Substitutions in an antibody Fv directed at a DUF1883 protein

An arginine, with its long aliphatic stem and charged tip, stood on a strand of the target, a DUF1883 domain-containing protein. The site around it combined isoleucines, leucines and prolines with several polar residues.

The target sequence was: MSNFIHSREFLSAGDIVIVECDHQCNVRVMDDANFQDYRRGGQHRYYGGFYQRLPARIAIPHDGYWNTTIDLGGGRANIRYNIGYLKNRAA

The starting Fv was: VH: QVQLVESGGGLIQPGGSLRLSCAVSGFTFSNYGMTWVRQAPGKGLEWVSVITPQDIIRYADSVVGRFTISRDNSKNTLYLQMNSLRAEDTAVYYCASLSDGNDGGDSIKYWGQGTLVTVSS VL: DIQMTQSPSTLSASVGDRVTITCRASQSILNALAWYQQKPGKAPKLLIYDASNLQSGVPSRFSGSGSGTEFTLTISSLQPDDFATYYCQQYLNPLVHTFGQGTKVDIK

Predicted complex (target, then binder):
């Protein structure tokens, strides 16, 4: 699917993905393998889901590269968004 | 219809241990984050610990290393193991559930009645 | 660490008064703020979530406003049932929660 916004980031367990968006949307956080399945329209596992209210705040369960996507369920619209991260570290 | 019922509080000497339990009903326990919040007599609310549906756990600095949060989804029960208790741990301990992150923004929606822990010589 | 500062610490008011309580965060928490009411010997009760959304079953005289670092709880016309202690709480990071020190609303 080409109608999605994507960011890939190395994150640690307990880090938080924060997604802001001016439209209700699907927000999914996936490892690399599940992201490849998502891109190809296959079954995939993810954290998050459909958000009527933003921001979304999604906790990371373990260390690794994580893929955050925003999509409108196949719909198209110009949206304003931000994908940010709260890193879990001392000080 | 939602119920959170704490038990296991009591009087204990400094250095002792207690285990608090919280029996939960009225919602699908495994789908929601759970938290412990305490309140010393005459004082404000203090967050203690949280556990997510994915078993991601965090503690307040005041209890890290001494307290352990856990949950048993088969029994719909949240636990707080409190070791090396100090006088300043004296408080009412509330079991509470977080809102669904997709609705209500991870605020604390349902609260138990609290159980009193007194740490005194 | 995010610090939450409530003001005032106590206030005295009469039935029918408009009451305003302020909560300030040490850094932006977006809209990740809740307000709770607590009466003596009772558990806290959620009033407002995400800064301005009224929890189901809470009377419409309660309202919340603000974003970023400055937040306000307003009671438009104080009722006898509203004499209590009020707490704000931030949850920008849903794994770390911080409460304000509380505001006690006493009868005048």

All structures and binding changes described here were predicted by computation, and none was observed experimentally. Binder residues are marked HC (heavy chain) or LC (light chain), and unmarked residues belong to the target. Numbering runs sequentially along each chain and follows no antibody scheme. Each step modified the reference, the best design up to that point, beginning with the starting Fv.

1. LC p.Asp50Ala removed a carboxylate that grazed Arg57, and LC p.Pro94Gln replaced a proline resting on Ile16 and Arg57. With these substitutions, predicted binding weakened greatly, and neither was kept. No reliable pose emerged. A polar amide may have suited Ile16 poorly, though the lost negative charge could also have mattered.

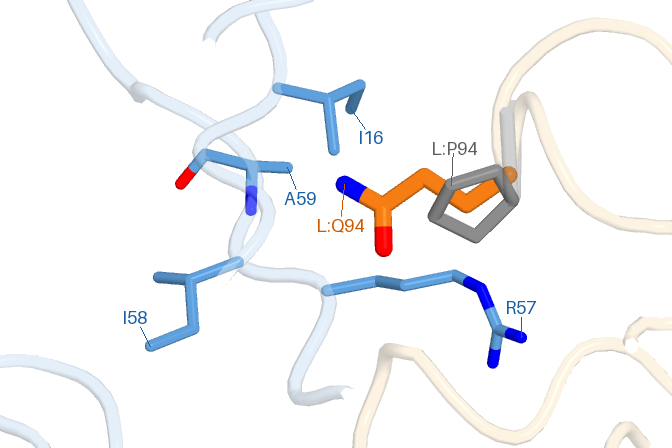
LC p.Pro94Gln is overlaid on the earlier pose beside Ile16 and Arg57, with the old side chain gray, the new one orange and target residues blue. Only one of the repeated predictions is pictured each time, with dashes for its possible hydrogen bonds; the text follows the consensus of the predictions, so the two can differ.

2. HC p.Gln54Leu replaced a glutamine lying against Tyr47, and HC p.Ile56Leu reshaped the side chain covering Ala59 and Pro61. Modelled binding deteriorated versus the reference, and the pair was dropped. The complex could not be placed with confidence, so the contacts offered no explanation.

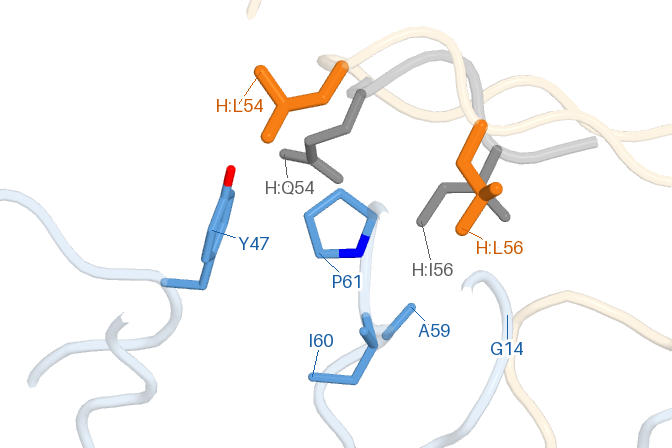
HC p.Gln54Leu and HC p.Ile56Leu appear with Tyr47, Ala59 and Pro61.

3. HC p.Arg58Thr shortened a residue hydrogen-bonded to the Ala13 backbone, while LC p.Leu30Lys replaced a leucine brushing Ile18, Glu20 and Pro55. So altered, the Fv was predicted to bind less readily and was set aside. Its pose was uncertain, but threonine probably lacked arginine's reach, and lysine may have suited its partly nonpolar surroundings poorly.

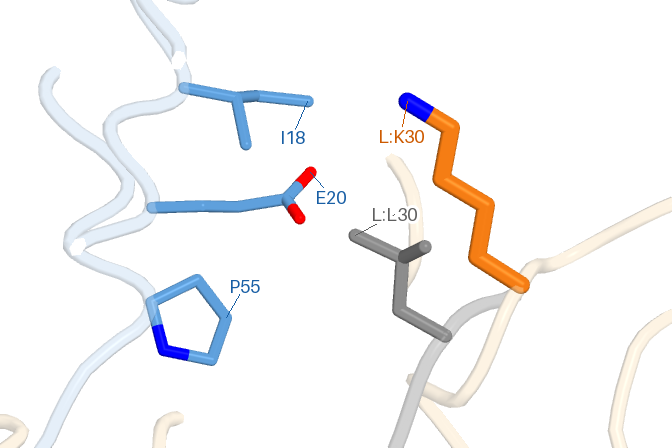
LC p.Leu30Lys is shown beside Ile18, Glu20 and Pro55.

4. HC p.Arg58Phe removed the same hydrogen-bond donor to Ala13, and HC p.Gly105Asn added a side chain where glycine had skimmed Arg57. With both, computed binding weakened sharply, and the reference stood. No dependable geometry resulted. A phenyl ring could not donate that bond, and losing glycine may have constrained the loop.

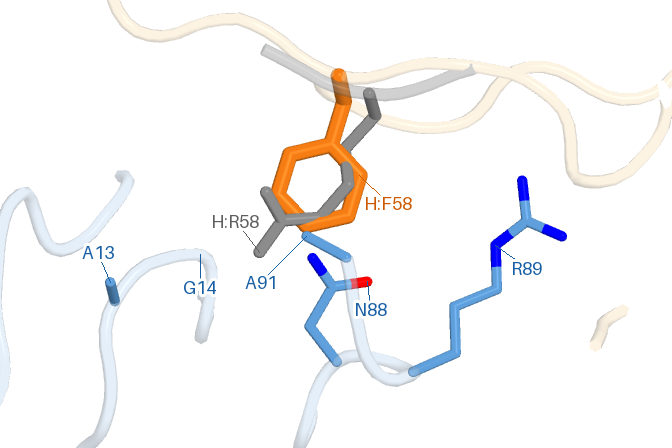
HC p.Arg58Phe is drawn with Ala13, Gly14, Asn88 and Arg89.

5. HC p.Asp106Glu lengthened a residue in light contact with Arg57, and LC p.Asn31Gln lengthened one hydrogen-bonded to it. Predicted binding fell below that of the reference, and both were discarded. The pose was unresolved. Since both functional groups were conserved, the extra reach or flexibility was a plausible cause.

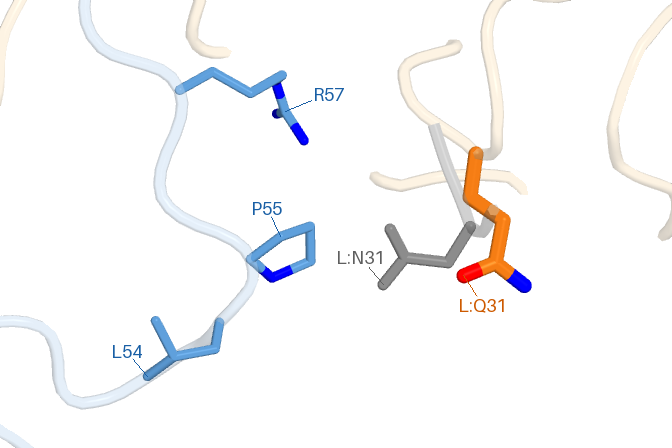
LC p.Asn31Gln appears beside Leu54, Pro55 and Arg57.

6. HC p.Ile56Tyr and HC p.Arg58Phe put rings in place of the isoleucine on Ala59 and Pro61 and the arginine bonded to Ala13. This Fv was expected to bind far less readily and was not retained. Without a trustworthy pose, crowding and a lost hydrogen bond remained conjectures.

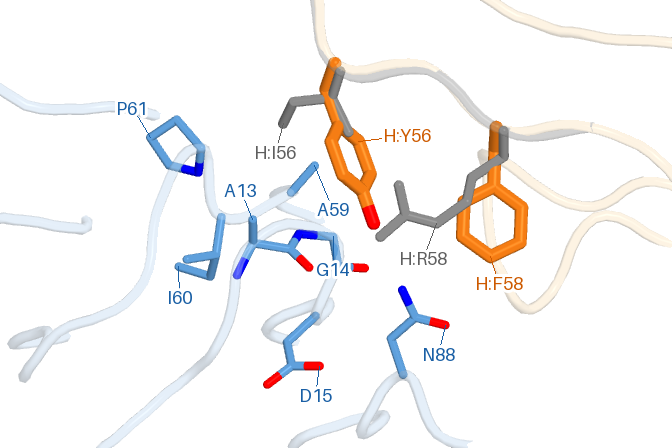
HC p.Ile56Tyr and HC p.Arg58Phe are overlaid on the earlier pose near Ala13, Ala59 and Pro61.

7. HC p.Ile56Phe and HC p.Arg58His placed different rings at those positions, which had met Ala59, Pro61 and the Ala13 backbone. With this pair, modelled binding weakened, and the starting Fv remained the reference. Placement was again uncertain. Rigid rings may have been poor replacements for a compact branched group and a long, flexible donor.

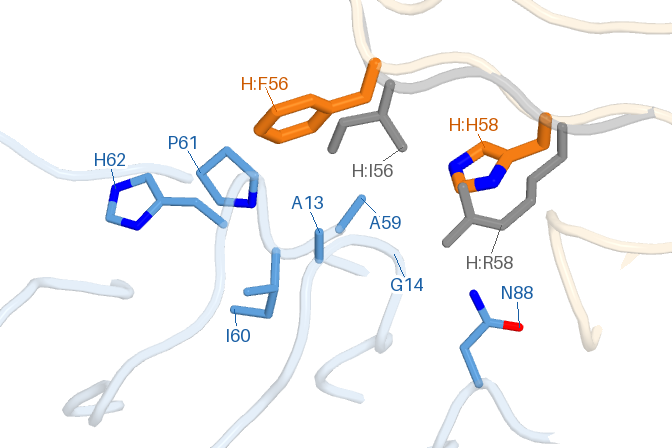
HC p.Ile56Phe and HC p.Arg58His are overlaid on the earlier pose near Ala13, Ala59 and Pro61.

8. LC p.Asn31Tyr replaced an amide hydrogen-bonded to Arg57, and LC p.Ala32Phe enlarged a residue that scarcely reached it. Predicted binding improved over the reference, and both were carried forward. LC Tyr31 lay against Arg53, Leu54 and Pro55 and hydrogen-bonded to the Leu54 backbone, while LC Phe32 covered Pro55 and Arg57. LC Leu30 settled on Pro55, and the backbones of LC Tyr91 and LC Leu92 bonded to Arg57. Aromatic faces suit proline rings and arginine side chains, which probably outweighed the loss of HC contacts with Tyr47, Phe50 and Tyr51.

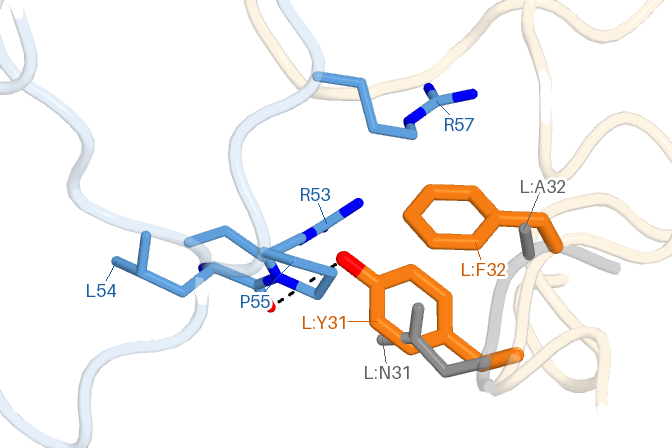
LC p.Asn31Tyr and LC p.Ala32Phe are shown with Arg53, Leu54, Pro55 and Arg57.

9. LC p.Leu30Phe enlarged the residue now on Pro55, and LC p.Pro94Leu replaced the proline on Ile16 and Arg57. Carrying both, the Fv was predicted to bind more readily and became the reference. LC Phe30 spanned Ile18, Glu20 and Pro55, while LC Leu94 kept the proline's partners. LC Asn93 moved from Ile16 to Leu86, LC Leu92 traded its bond to Arg57 for packing, and LC Tyr31 lost its bond to Leu54. Broader nonpolar coverage seemed to compensate for those bonds.

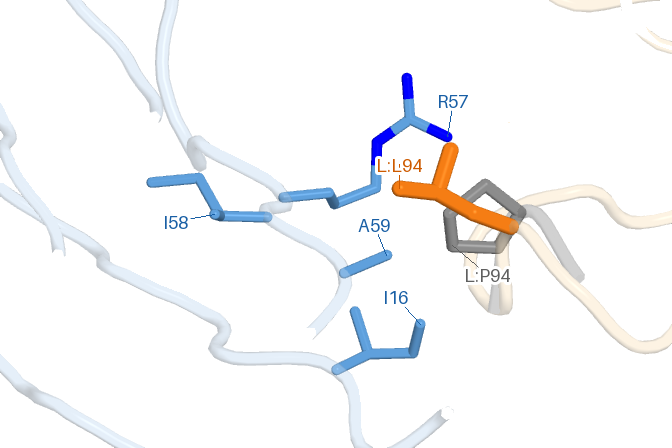
LC p.Pro94Leu appears with Ile16, Arg57, Ile58 and Ala59.

10. LC p.Phe30Gln exchanged the ring over Ile18, Glu20 and Pro55 for an amide, and LC p.Leu94Val shortened the residue on Ile16 and Arg57. With these changes, computed binding weakened greatly, and both were rejected. No convincing pose was found, but reduced nonpolar coverage was a reasonable inference.

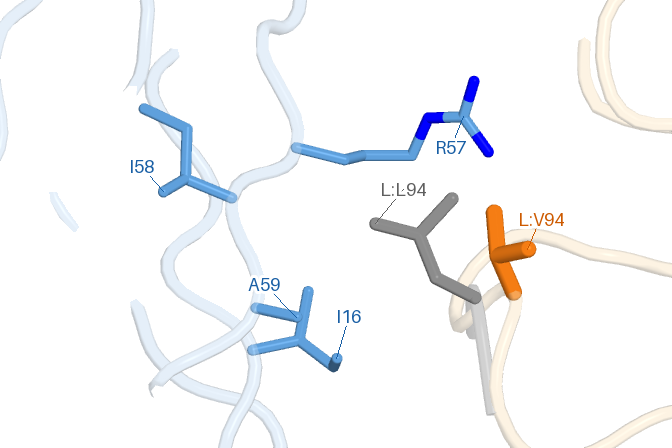
LC p.Leu94Val is overlaid on the earlier pose beside Ile16 and Arg57.

11. LC p.Tyr31Ser removed the ring against Arg53, and LC p.Phe32Trp enlarged the one against Pro55 and Arg57. Predicted binding deteriorated steeply versus the reference, which was retained. LC Ser31 made no lasting contact, whereas LC Trp32 reached Arg53, Pro55 and Arg57. The indole apparently either failed to make up for its missing neighbour or was itself too bulky.

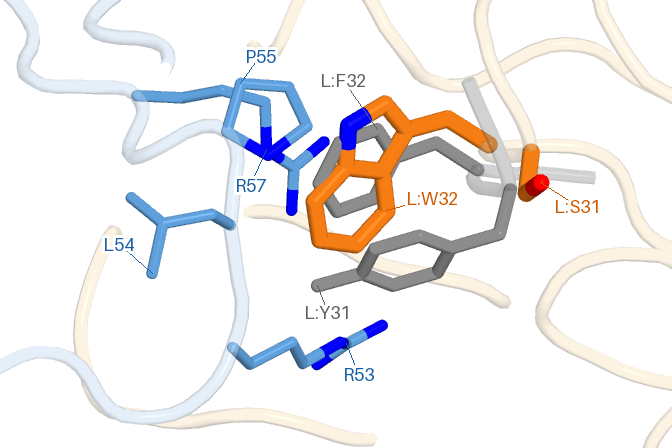
LC p.Tyr31Ser and LC p.Phe32Trp are drawn with Arg53, Pro55 and Arg57.

12. HC p.Ile56Leu altered the branching against Pro61, and LC p.Leu92Pro replaced a leucine touching Ile18, Arg57 and Leu86. The resulting Fv was expected to bind far less readily and was dropped. Its pose could not be established. Proline may have both reduced packing and distorted the loop, although the HC substitution had also featured in the decline at step 2.

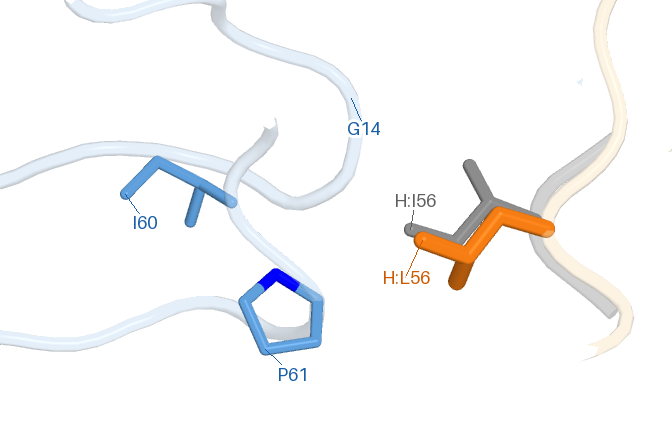
HC p.Ile56Leu is overlaid on the earlier pose near Gly14, Ile60 and Pro61.

13. HC p.Asp106Ser removed a carboxylate by now salt-bridged to Arg57, and LC p.Tyr31Lys replaced the ring on Arg53. With the two together, modelled binding weakened, and neither was kept. HC Ser106 only grazed Arg57, and LC Lys31 brought a positive charge close to Arg53. Poorer electrostatics probably outweighed the gains elsewhere, which included a salt bridge from HC Asp61 to Arg89.

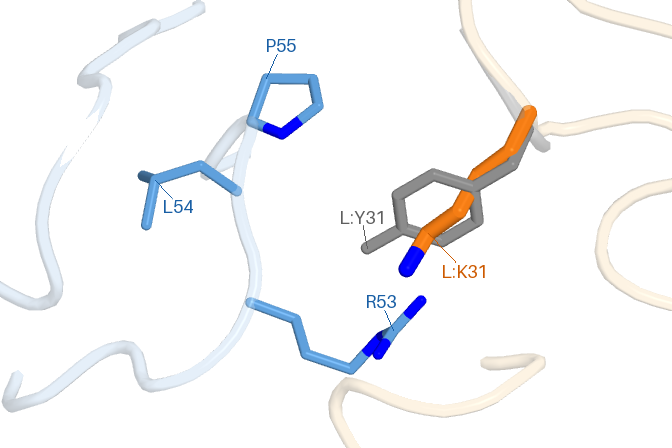
LC p.Tyr31Lys appears beside Arg53, Leu54 and Pro55.

14. HC p.Thr52Ile changed a residue with no persistent target contact, and LC p.Val96Gln changed one that brushed Asn88. Predicted binding improved over the reference, and both were adopted. HC Ile52 just reached Ala59, and LC Gln96 had no stable partner on the target. HC Gln54 regained Tyr47, while HC Arg58 lost its bond to Ala13. These contacts did not clearly explain the gain.

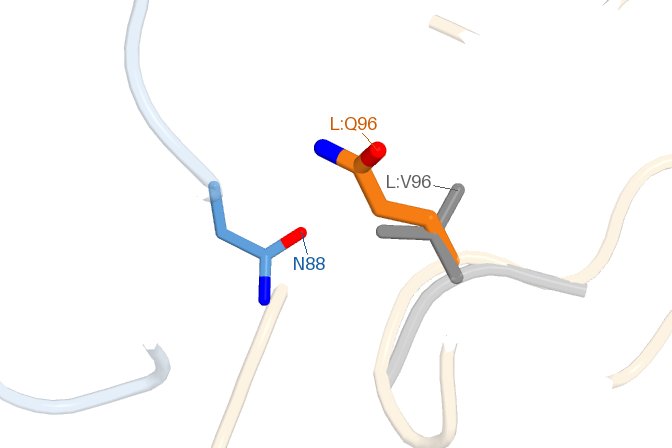
LC p.Val96Gln is shown with Asn88.

15. LC p.Asn93Leu replaced an amide that rested on Leu86 and hydrogen-bonded to Asn88, and LC p.Leu95Tyr enlarged the residue over Gly14 and Ile16. Thus modified, the Fv was predicted to bind far less readily and was discarded. The pose shifted: LC Leu93 kept only Leu86, LC Tyr95 met Arg89, and LC Leu94 left Ile16. New contacts, including a salt bridge from LC Asp1 to Arg89, apparently could not offset the lost Ile16 packing and Asn88 bond.

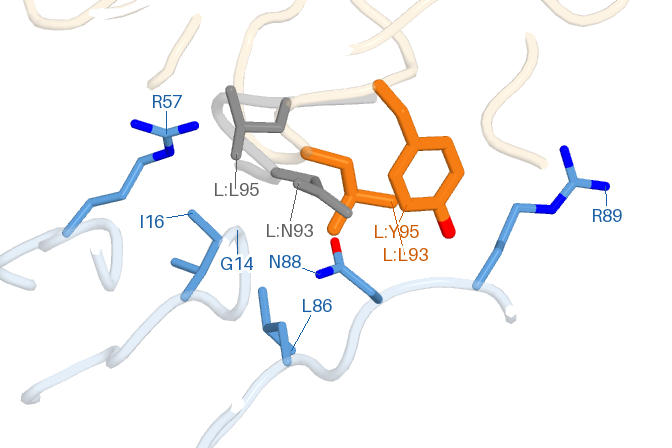
LC p.Asn93Leu and LC p.Leu95Tyr appear with Gly14, Ile16, Leu86, Asn88 and Arg89.

16. LC p.Tyr31Ser removed the ring lying on Arg53 and Leu54, and LC p.Gln96Val reverted a residue without a steady target partner. With both, computed binding weakened, and the reference stood. LC Ser31 again held no contact, and LC Val96 brushed Asn88. HC Arg58 returned from Asn88 to Ala13, the HC Gly105 backbone bonded to Arg57, and LC Leu94 reached Ile58. Losing the ring was a likely cost, although the reversion could have contributed.

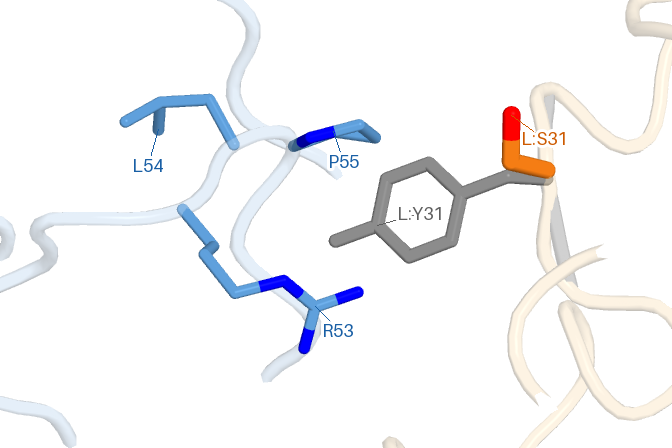
LC p.Tyr31Ser is drawn beside Arg53, Leu54 and Pro55.

The best design was that of step 14, with a confidently modelled interface and predicted binding far better than at the start. It carried HC p.Thr52Ile and the LC substitutions p.Leu30Phe, p.Asn31Tyr, p.Ala32Phe, p.Pro94Leu and p.Val96Gln.

Its sequence was: VH: QVQLVESGGGLIQPGGSLRLSCAVSGFTFSNYGMTWVRQAPGKGLEWVSVIIPQDIIRYADSVVGRFTISRDNSKNTLYLQMNSLRAEDTAVYYCASLSDGNDGGDSIKYWGQGTLVTVSS VL: DIQMTQSPSTLSASVGDRVTITCRASQSIFYFLAWYQQKPGKAPKLLIYDASNLQSGVPSRFSGSGSGTEFTLTISSLQPDDFATYYCQQYLNLLQHTFGQGTKVDIK

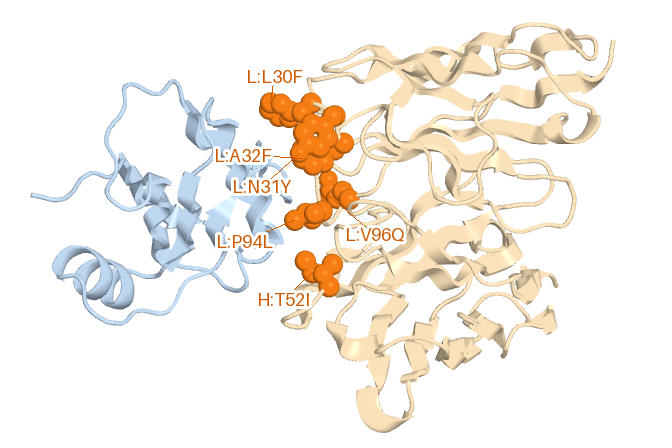
The whole final complex shows the target in pale blue, the binder in pale orange and side chains differing from the start as orange spheres.

Because substitutions came in pairs, preferences at single positions remained inferences. The predictions favored aromatic side chains at LC 30, 31 and 32, covering the loop from Arg53 to Pro55 and reaching Glu20 and Arg57. They favored leucines at LC 92, 94 and 95 across Gly14, Ile16, Arg57 and Leu86, with an amide at LC 93 bonding to Asn88. Polar partners completed the setting of the arginines: HC Asp106 and the LC Tyr91 backbone engaged Arg57, and LC Asp50 paired with Arg53. Every pair that replaced HC Ile56 or HC Arg58 fared worse. The predictions also disfavored pairs that put serine or lysine at LC 31, a polar side chain at LC 30 or 94, proline at LC 92 or tyrosine at LC 95.